# Stepwise Redesign of a Two-Helix Minibinder Against a Pilin-Like Domain

The target was a prepilin-type N-terminal cleavage/methylation domain-containing protein from the PVC group, a family whose signature is shared with type IV pilins.

Target sequence: MNKLRTTCGGFTLTEVIFSVFLFTLASAGVYKTFIQTALNVKAGNSQASFVAMGRSAEQKILKYIQQARAVAPQSTYLDIMTTDSGIARIYFEDMDGNPYTAEDNFLRYKANYLDNNSPVETLCGHVSFLDGEMFRNLSIDAQANSVQVSFHVGDGWSYQDTDTYGTGAGYQGVEVRFSATPRNVQFLYR

The starting design was a 66-residue minibinder.

Starting binder sequence: SDEEIEAKVEDVIEAVEKLLEKVMKYAKENGGKKSDKDVAELLKSIAQMGTNMLKEIALEAAEDDN

In silico complex, binder last:
Amino acid sequence: MNKLRTTCGGFTLTEVIFSVFLFTLASAGVYKTFIQTALNVKAGNSQASFVAMGRSAEQKILKYIQQARAVAPQSTYLDIMTTDSGIARIYFEDMDGNPYTAEDNFLRYKANYLDNNSPVETLCGHVSFLDGEMFRNLSIDAQANSVQVSFHVGDGWSYQDTDTYGTGAGYQGVEVRFSATPRNVQFLYR
Amino acid sequence: SDEEIEAKVEDVIEAVEKLLEKVMKYAKENGGKKSDKDVAELLKSIAQMGTNMLKEIALEAAEDDN
Repeated sequence: MNKLRTTCGGFTLTEVIFSVFLFTLASAGVYKTFIQTALNVKAGNSQASFVAMGRSAEQKILKYIQQARAVAPQSTYLDIMTTDSGIARIYFEDMDGNPYTAEDNFLRYKANYLDNNSPVETLCGHVSFLDGEMFRNLSIDAQANSVQVSFHVGDGWSYQDTDTYGTGAGYQGVEVRFSATPRNVQFLYR
Repeated sequence: SDEEIEAKVEDVIEAVEKLLEKVMKYAKENGGKKSDKDVAELLKSIAQMGTNMLKEIALEAAEDDN
């Protein structure tokens, strides 16, 4: 709903305006310092940042799969049956129209997909495809109720455009690849 | 035992039926052409999940053969 956060009353409005002004000034200072710091460490720390992002996303995705009753991998998204017989979804969101570039591409999570009011969580940014399937169905490969998760976290470049990982021009990033199996398949209340 | 296997199978069937009811409600609330594609994808996912749960029950039953 638009404009529901509009304040009422003169002194309340003045306090909000003053608070936004002070926040803007503080944010500008933090942003300037952040930009300066990023320029000074850009080459040395980009890989470490992508590793941390990938590990954080891996831990969250692993947790969601393990707490599930079942999973249904569908290439660019993963449907997850929750213990209350609902559906959560992990999905790739491609903001720039190219799934093999990392800019503005995200992994998102919606805990209750069938509820339009369920909030969307961002699991990871800078995400791109490794090999065309982010969520591969291992149950077809004679493994029961299992999924392989694979994606790249990094800047601008896809591993698809190089013959080896990490050797492309202007290339930085990390491969995230793991398998997981739901642990609550037989959730009986008795 | 056969009773345990039957109970696990019925639990899977009940979970799938409840989820199908939720998807049908979702479809009614979100009618239209985009909703039809979304519903078809959800039904495919539900079928896969039900199949995978039943396969796990079958594999566990085979492993419990002493």

In the modelled complex, two binder helices lay against the target. Helix 1 ran along the target loop T82 to I87, with L19 packed on M81, G86 and I87, and K22 hydrogen-bonded to the backbone of D84 and S85. Its D11 formed a salt bridge with target R69. Helix 2 covered the neighbouring strands, where M49 and M53 were buried against residues including A70 and M81. The poses and outcomes below all come from a structure prediction model, not from measurement, and real binding may differ. Each step was compared with the current lead, the best design up to that point.

### Step 1. E41I + K44N + Q48S

If E41I + K44N + Q48S is introduced into the binder, binding to the target is predicted to weaken greatly. The starting design remained the current lead. All three positions lie on helix 2. Q48 had packed on target A72 and hydrogen-bonded to Q74, while E41 and K44 made only marginal contacts. The model could not place the variant with confidence. Serine is shorter than glutamine, so lost reach at position 48 may have contributed.

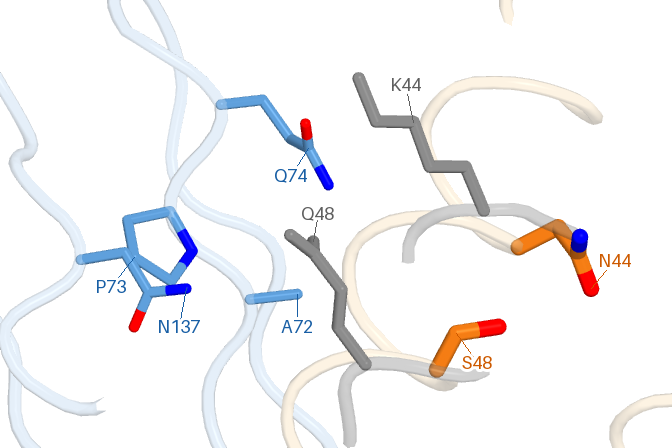
Close-up of Q48S and K44N near target A72, P73, Q74 and N137 (blue), with old side chains gray and new ones orange, the variant laid onto the earlier pose. These views use one predicted model apiece and draw its polar contacts as dashes; the description keeps to bonds found in a majority of the models.

### Step 2. Q48M + M49F

Relative to the current lead, Q48M + M49F made the binder a much poorer predicted binder of the target, and neither swap was kept. M49 had been a central helix 2 contact, packing on target A70, V71, A72, I80, M81 and I87. Its neighbour Q48 touched A72 and Q74. No reliable arrangement emerged for the variant. The rigid aromatic ring of phenylalanine may fit this crowded patch less well than flexible methionine, though the pair was not separated.

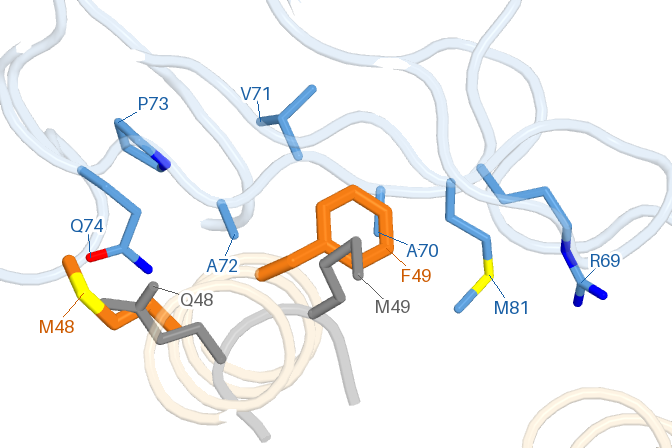
Close-up of Q48M and M49F near target R69, A70, V71, A72, P73, Q74 and M81, the variant laid onto the earlier pose.

### Step 3. L19R + K22E + Q48M

What L19R + K22E + Q48M produced, where the target is concerned, was tighter predicted binding, and the design became the current lead. On helix 1, R19 kept its packing on M81 and I87 and gained hydrogen bonds to the backbone of T82, D84 and G86. E22 exchanged the lysine's bonds to the D84 and S85 backbone for one to that of G86. On helix 2, M48 still packed on A72 but gave up the Q74 hydrogen bond. Some contacts of D38 and L42 also disappeared. Arginine's long, polar side chain probably suits the exposed loop backbone, although the three swaps arrived together.

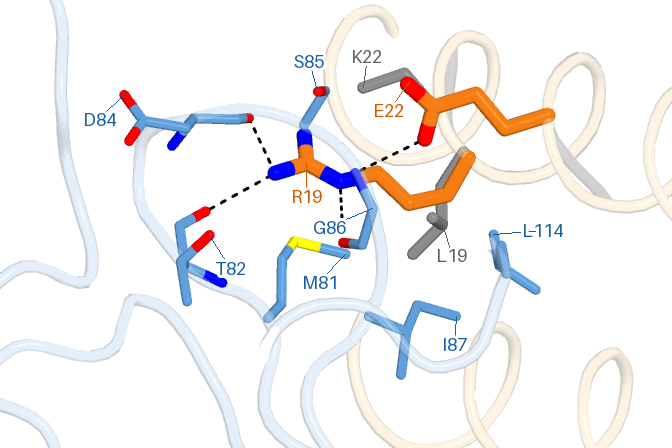
Close-up of L19R and K22E near target M81, T82, D84, S85, G86, I87 and L114.

### Step 4. K18R + E22L

Relative to the current lead, K18R + E22L greatly weakened the predicted association with the target, so K18 and E22 were retained. Both sit on helix 1 beside the target loop. K18 had packed on S85, and E22 had done the same while hydrogen-bonding to the backbone of G86. The new pose was too uncertain to read. K18R preserved the positive charge, but leucine cannot replace the hydrogen bond of E22, a likely part of the loss.

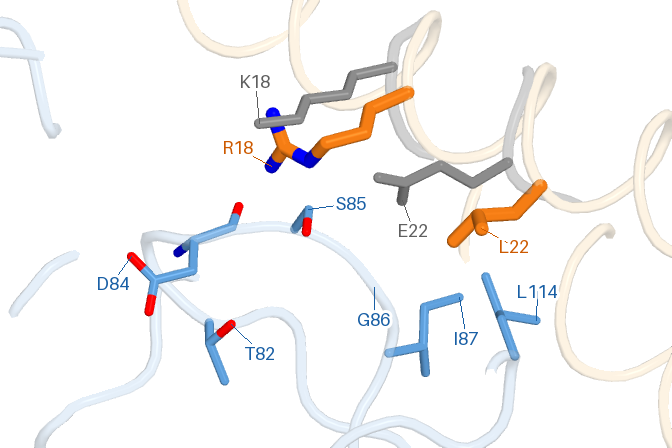
Close-up of K18R and E22L near target T82, D84, S85, G86, I87 and L114, the variant laid onto the earlier pose.

### Step 5. E41D + M49F + M53L

Our model estimated that E41D + M49F + M53L diminished binding severely, and the current lead was unchanged. These helix 2 positions differed in importance: E41 only grazed target Q74 and Y77, whereas M49 packed on A70, V71, A72 and M81, and M53 on A70, M81 and V185. The prediction gave no dependable contacts afterwards. Replacing two flexible methionines with differently shaped side chains may have disturbed the greasy core, but the individual shares are unknown.

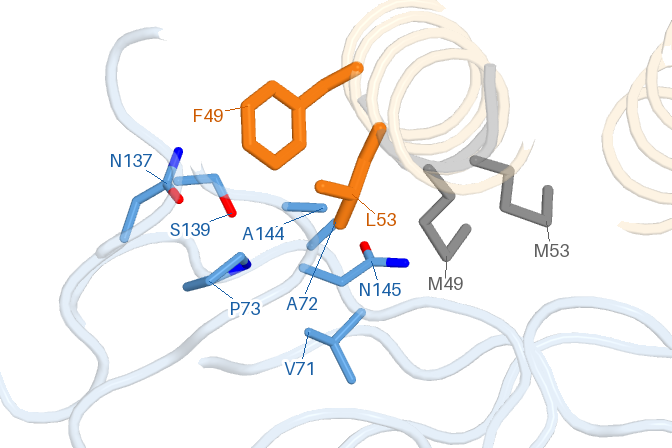
Close-up of M49F and M53L near target V71, A72, P73, N137, S139, A144 and N145, the variant laid onto the earlier pose.

### Step 6. E41M + L59V

Predicted affinity class for E41M + L59V: strongly compromised. Neither swap was carried forward. E41 had brushed against target Q74 and Y77, and L59, further along helix 2, had packed on A142. The model lost confidence in the placement of both new side chains. Valine is smaller than leucine and may cover A142 less well, yet contacts this modest do not account for so large a fall.

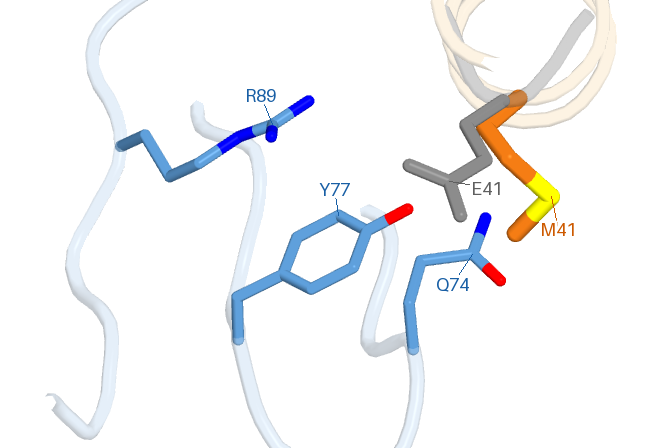
Close-up of E41M near target Q74, Y77 and R89.

### Step 7. E22T + M48S

If E22T + M48S is introduced into the binder, binding to the target is predicted to weaken greatly. The current lead was kept. E22 had supplied helix 1's hydrogen bond to the G86 backbone and packed on S85, while M48 had packed on A72 from helix 2. Neither interaction could be traced with confidence in the variant. Both replacements are shorter, which may have left each side of the interface with less reach.

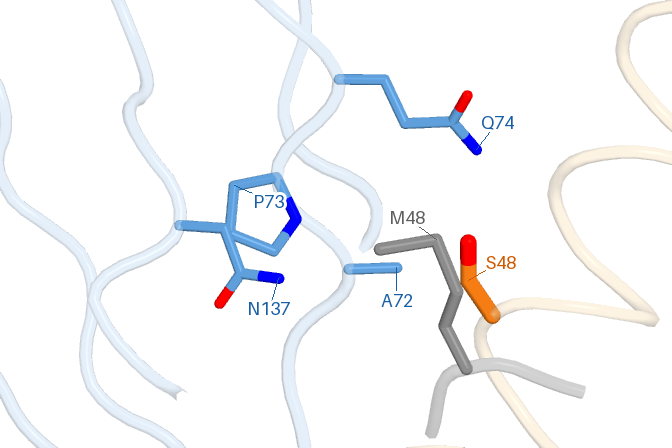
Close-up of M48S near target A72, P73, Q74 and N137, the variant laid onto the earlier pose.

### Step 8. R19S + L59I

Relative to the current lead, R19S + L59I made the binder a far poorer predicted binder of the target, and both swaps were dropped. R19 had packed on M81, S85 and I87 and bonded to the backbone of T82, D84 and G86; S19 kept a single hydrogen bond, to the backbone of S85. K18 and E22 also lost their packing on S85, and E22 its bond to G86. I59 only skimmed A142. New hydrogen bonds from E41 to Y77 and from N52 to the A144 backbone did not compensate. Serine is probably too short to do arginine's work here.

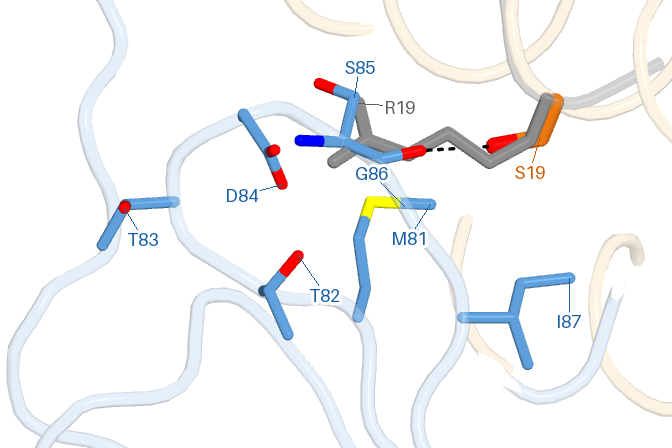
Close-up of R19S near target M81, T82, T83, D84, S85, G86 and I87.

### Step 9. M49S + N52T

What M49S + N52T produced, where the target is concerned, was much weaker predicted binding, leaving the current lead in place. M49 had filled the helix 2 contact with A70, V71, A72 and M81, and N52 had packed on target N145. The variant's position was unresolved. Serine is small and polar, so it likely left the hydrophobic patch poorly covered; the part played by N52T cannot be told.

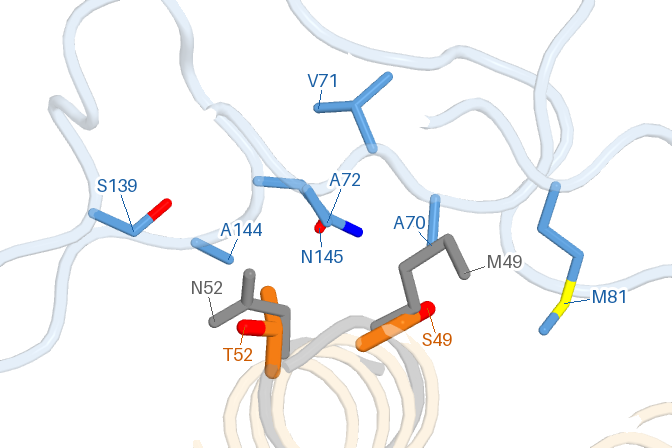
Close-up of M49S and N52T near target A70, V71, A72, M81, S139, A144 and N145, the variant laid onto the earlier pose.

### Step 10. D38N + N52H + E56V

Relative to the current lead, D38N + N52H + E56V greatly weakened the predicted association with the target, and none of the three was retained. All lie on helix 2. N38 still brushed Y113 but no longer R89. H52 kept N145, added packing on A144 and hydrogen-bonded to the N145 backbone. V56 held its contact with V185 while losing A144, and L42 gained I87. These contacts look largely preserved, so they do not explain the size of the drop.

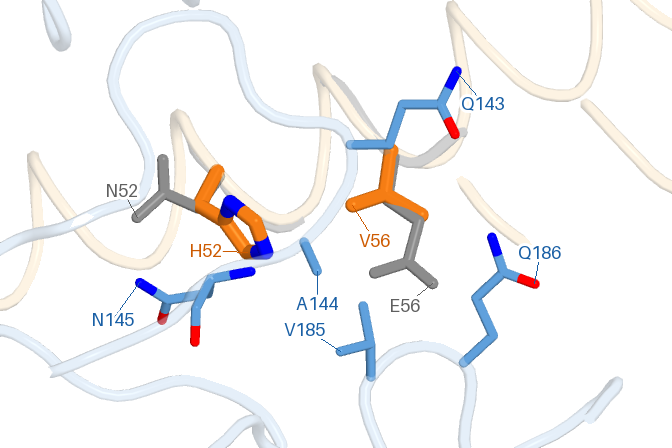
Close-up of N52H and E56V near target Q143, A144, N145, V185 and Q186, the old binder laid onto the new pose.

### Step 11. D11E + L42M

Our model estimated that D11E + L42M diminished binding severely, and D11 and L42 stayed in the current lead. On helix 1, D11 had formed the salt bridge with target R69 and packed on L188; on helix 2, L42 had packed on L114. No trustworthy pose was returned. Glutamate keeps the negative charge but is longer, so the salt bridge may be sensitive to length. L42M could equally have contributed.

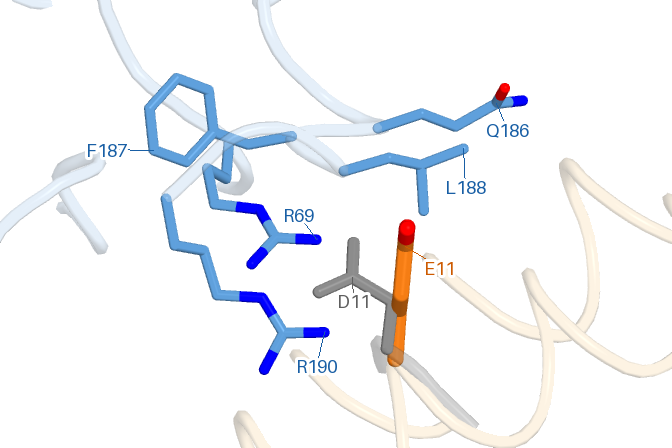
Close-up of D11E near target R69, Q186, F187, L188 and R190, the variant laid onto the earlier pose.

### Step 12. E22K + M48Q + M49F

Predicted affinity class for E22K + M48Q + M49F: strongly compromised. The current lead persisted. The first two swaps restored the starting residues at positions that had contacted S85 and G86 (E22) and A72 (M48). The third again put phenylalanine where M49 had packed on A70, V71, A72 and M81. The model could not settle on an interface. The stiff ring at 49 is a plausible contributor, but the combination does not isolate it.

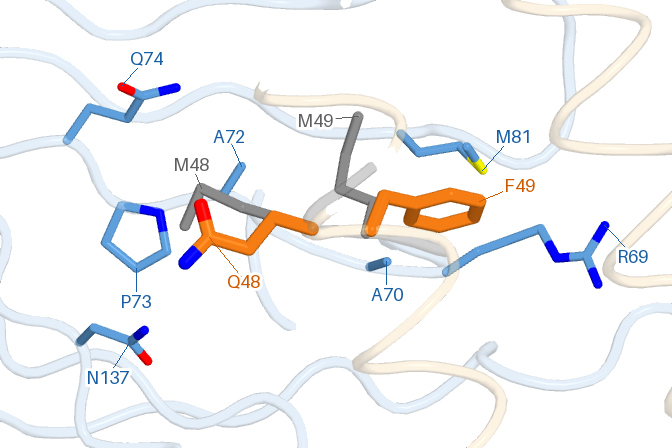
Close-up of M48Q and M49F near target R69, A70, A72, P73, Q74, M81 and N137, the variant laid onto the earlier pose.

### Step 13. A15I + E56I + E60L

If A15I + E56I + E60L is introduced into the binder, binding to the target is predicted to weaken greatly, and the swaps were discarded. A15 on helix 1 had only grazed R69 and M81. On helix 2, E56 had packed on A144 and V185, and E60 had hydrogen-bonded to Q186. The variant's contacts could not be assigned. Leucine cannot make the hydrogen bond that E60 offered, one possible cause among three.

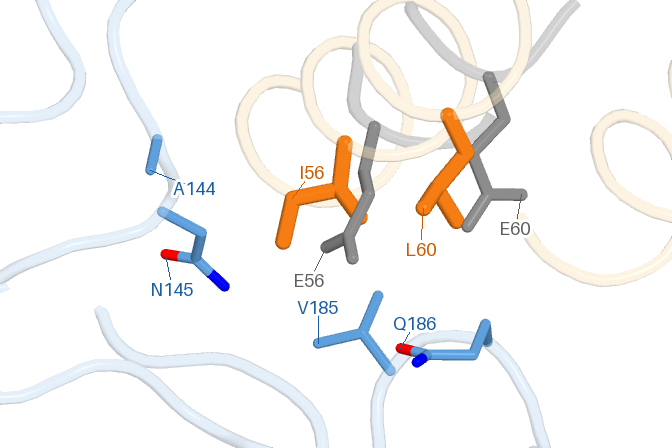
Close-up of E56I and E60L near target A144, N145, V185 and Q186.

### Step 14. E14M + L42D

Relative to the current lead, E14M + L42D made the binder a far poorer predicted binder of the target; neither swap was adopted. E14 on helix 1 had no lasting target contact, whereas L42 on helix 2 had packed on L114. The resulting pose was too doubtful to interpret. Aspartate would set a negative charge against a greasy leucine, a probable mismatch, although E14M was changed alongside it.

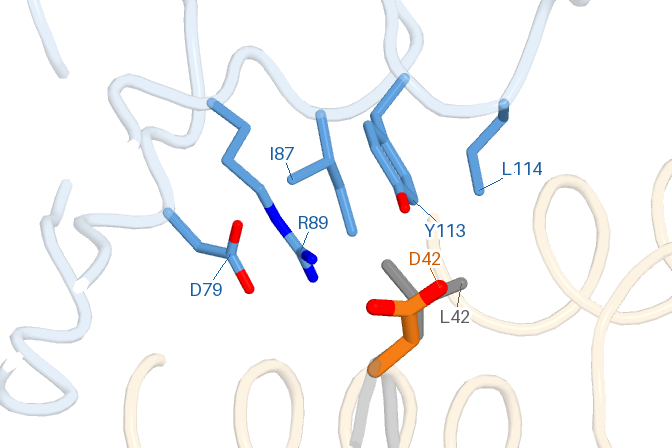
Close-up of L42D near target D79, I87, R89, Y113 and L114, the variant laid onto the earlier pose.

### Step 15. R19Q + E56A + E60A

What R19Q + E56A + E60A produced, where the target is concerned, was weaker predicted binding, a plain loss rather than a collapse. The current lead held. Q19 still packed on M81 and I87 and hydrogen-bonded to the backbone of S85 and G86, but R19's bonds to T82 and D84 were gone. A56 merely grazed A144, A60 lost Q186, and E22 lost both S85 and G86. Gains by A15, L42 and N52 did not offset this. Glutamine, polar but shorter than arginine, may do only part of its job.

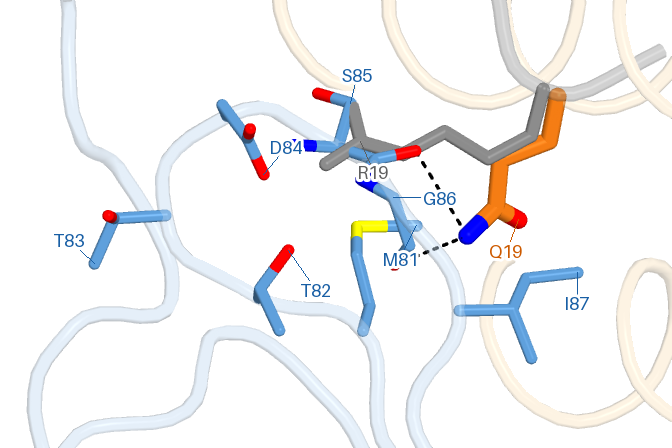
Close-up of R19Q near target M81, T82, T83, D84, S85, G86 and I87.

### Step 16. A15D + Y26L + D38W

Relative to the current lead, A15D + Y26L + D38W greatly weakened the predicted association with the target, and all three were rejected. On helix 1, A15 had lightly touched R69 and M81, and Y26 had packed on L114. On helix 2, D38 had skirted R89 and Y113. The variant yielded no clear interface. Leucine lacks tyrosine's broad aromatic ring and may cover L114 less fully, but the other two swaps remain possible causes.

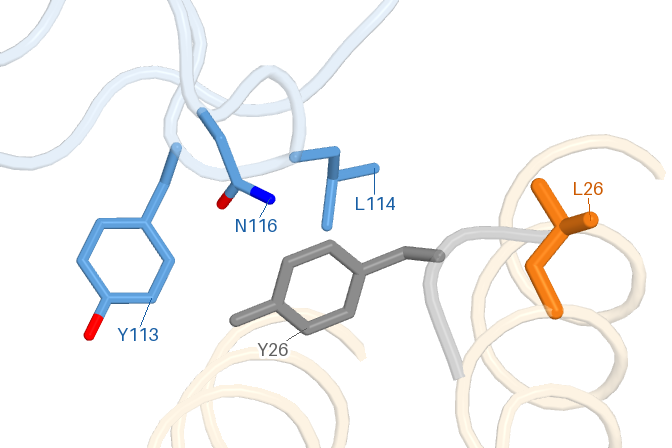
Close-up of Y26L near target Y113, L114 and N116, the variant laid onto the earlier pose.

### Step 17. N30Q + N52Q + M53V

Our model estimated that N30Q + N52Q + M53V diminished binding severely, so the current lead was again left intact. N30, in the loop between the helices, had hydrogen-bonded to target N116. N52 had packed on N145, and M53 on A70, M81 and V185. None of these contacts could be confirmed afterwards. Valine is shorter than methionine and probably cannot span the same patch, though the asparagine swaps may matter too.

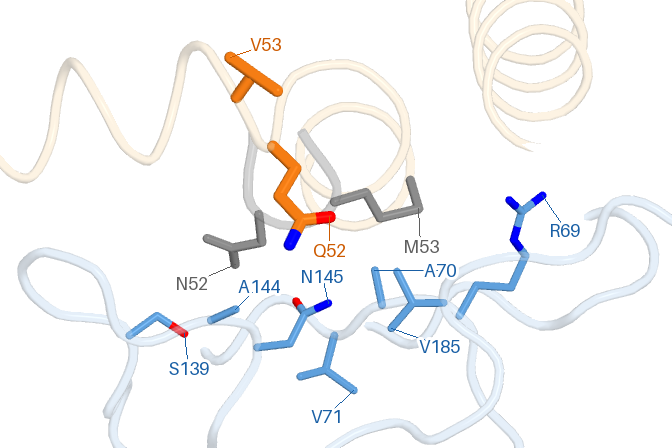
Close-up of N52Q and M53V near target R69, A70, V71, S139, A144, N145 and V185, the variant laid onto the earlier pose.

### Step 18. E41D + E56V

Predicted affinity class for E41D + E56V: improved. Both swaps were carried into a new current lead. D41 grazed Q74 and Y77 just as E41 had. V56 kept its packing on V185 but gave up A144. Elsewhere, M49 gained I87 and N52 a hydrogen bond to the V71 backbone, while E22 lost S85. An uncharged, greasy valine plausibly suits V185 better than glutamate. Step 10 showed the same valine contact in a losing combination, so the benefit seems to depend on its companions.

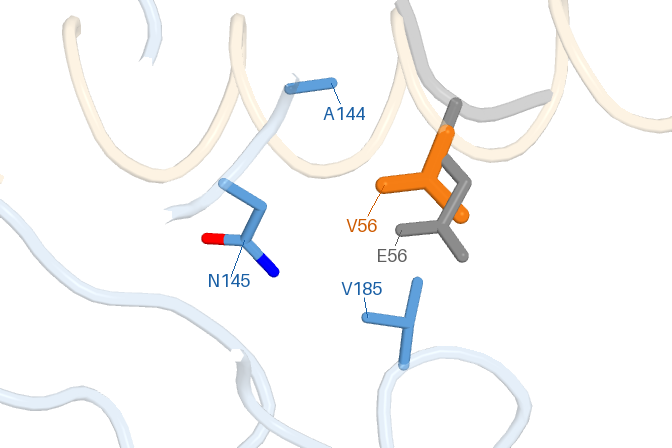
Close-up of E56V near target A144, N145 and V185.

## The final design

The step 18 design was the overall best, predicted to bind far better than the starting design. It carried L19R, K22E, E41D, Q48M and E56V.

Final binder sequence: SDEEIEAKVEDVIEAVEKRLEEVMKYAKENGGKKSDKDVADLLKSIAMMGTNMLKVIALEAAEDDN

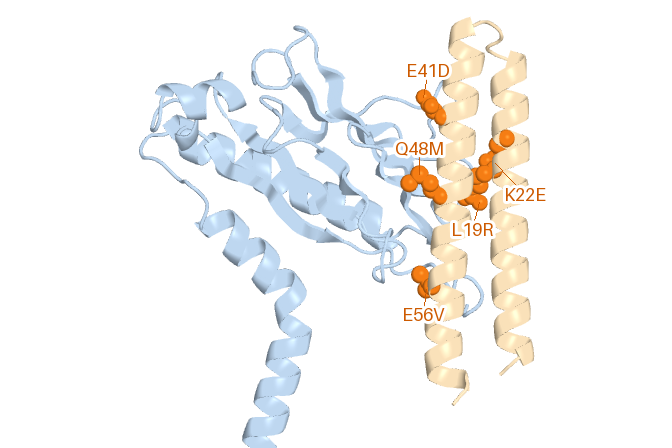
The whole final complex, with the target pale blue, the binder pale orange and the side chains that differ from the start shown as orange spheres.

## What this target wants from a binder

The predictions favor a greasy centre on helix 2. Methionine at 49 and 53 covered target A70, M81 and their neighbours, and every combination that replaced either one lost heavily. Phenylalanine at 49 failed in three settings and serine in one, always with companions. Leucine at 42, facing L114, also appears worth keeping. At 48, methionine belonged to one winning and one losing combination, so its value is tentative; serine fared badly both times.

Along the target loop T82 to I87, the predictions favor a long, polar side chain at 19 that can pack and also hydrogen-bond to the backbone. Arginine did this most fully, while glutamine and serine appeared only in losing sets. Glutamate at 22 accompanied the arginine, and its replacement by leucine, threonine or lysine always coincided with a large loss.

At the edges, the predictions favor keeping aspartate at 11 for R69, asparagine at 30 for N116 and glutamate at 60 for Q186. Valine at 56 looks promising against V185, but not in every context. What to avoid is shortening the side chains that span the hydrophobic patch, placing charge against L114, or giving up the loop's hydrogen bonds. Because no swap was tested alone, these remain leads for single-residue tests.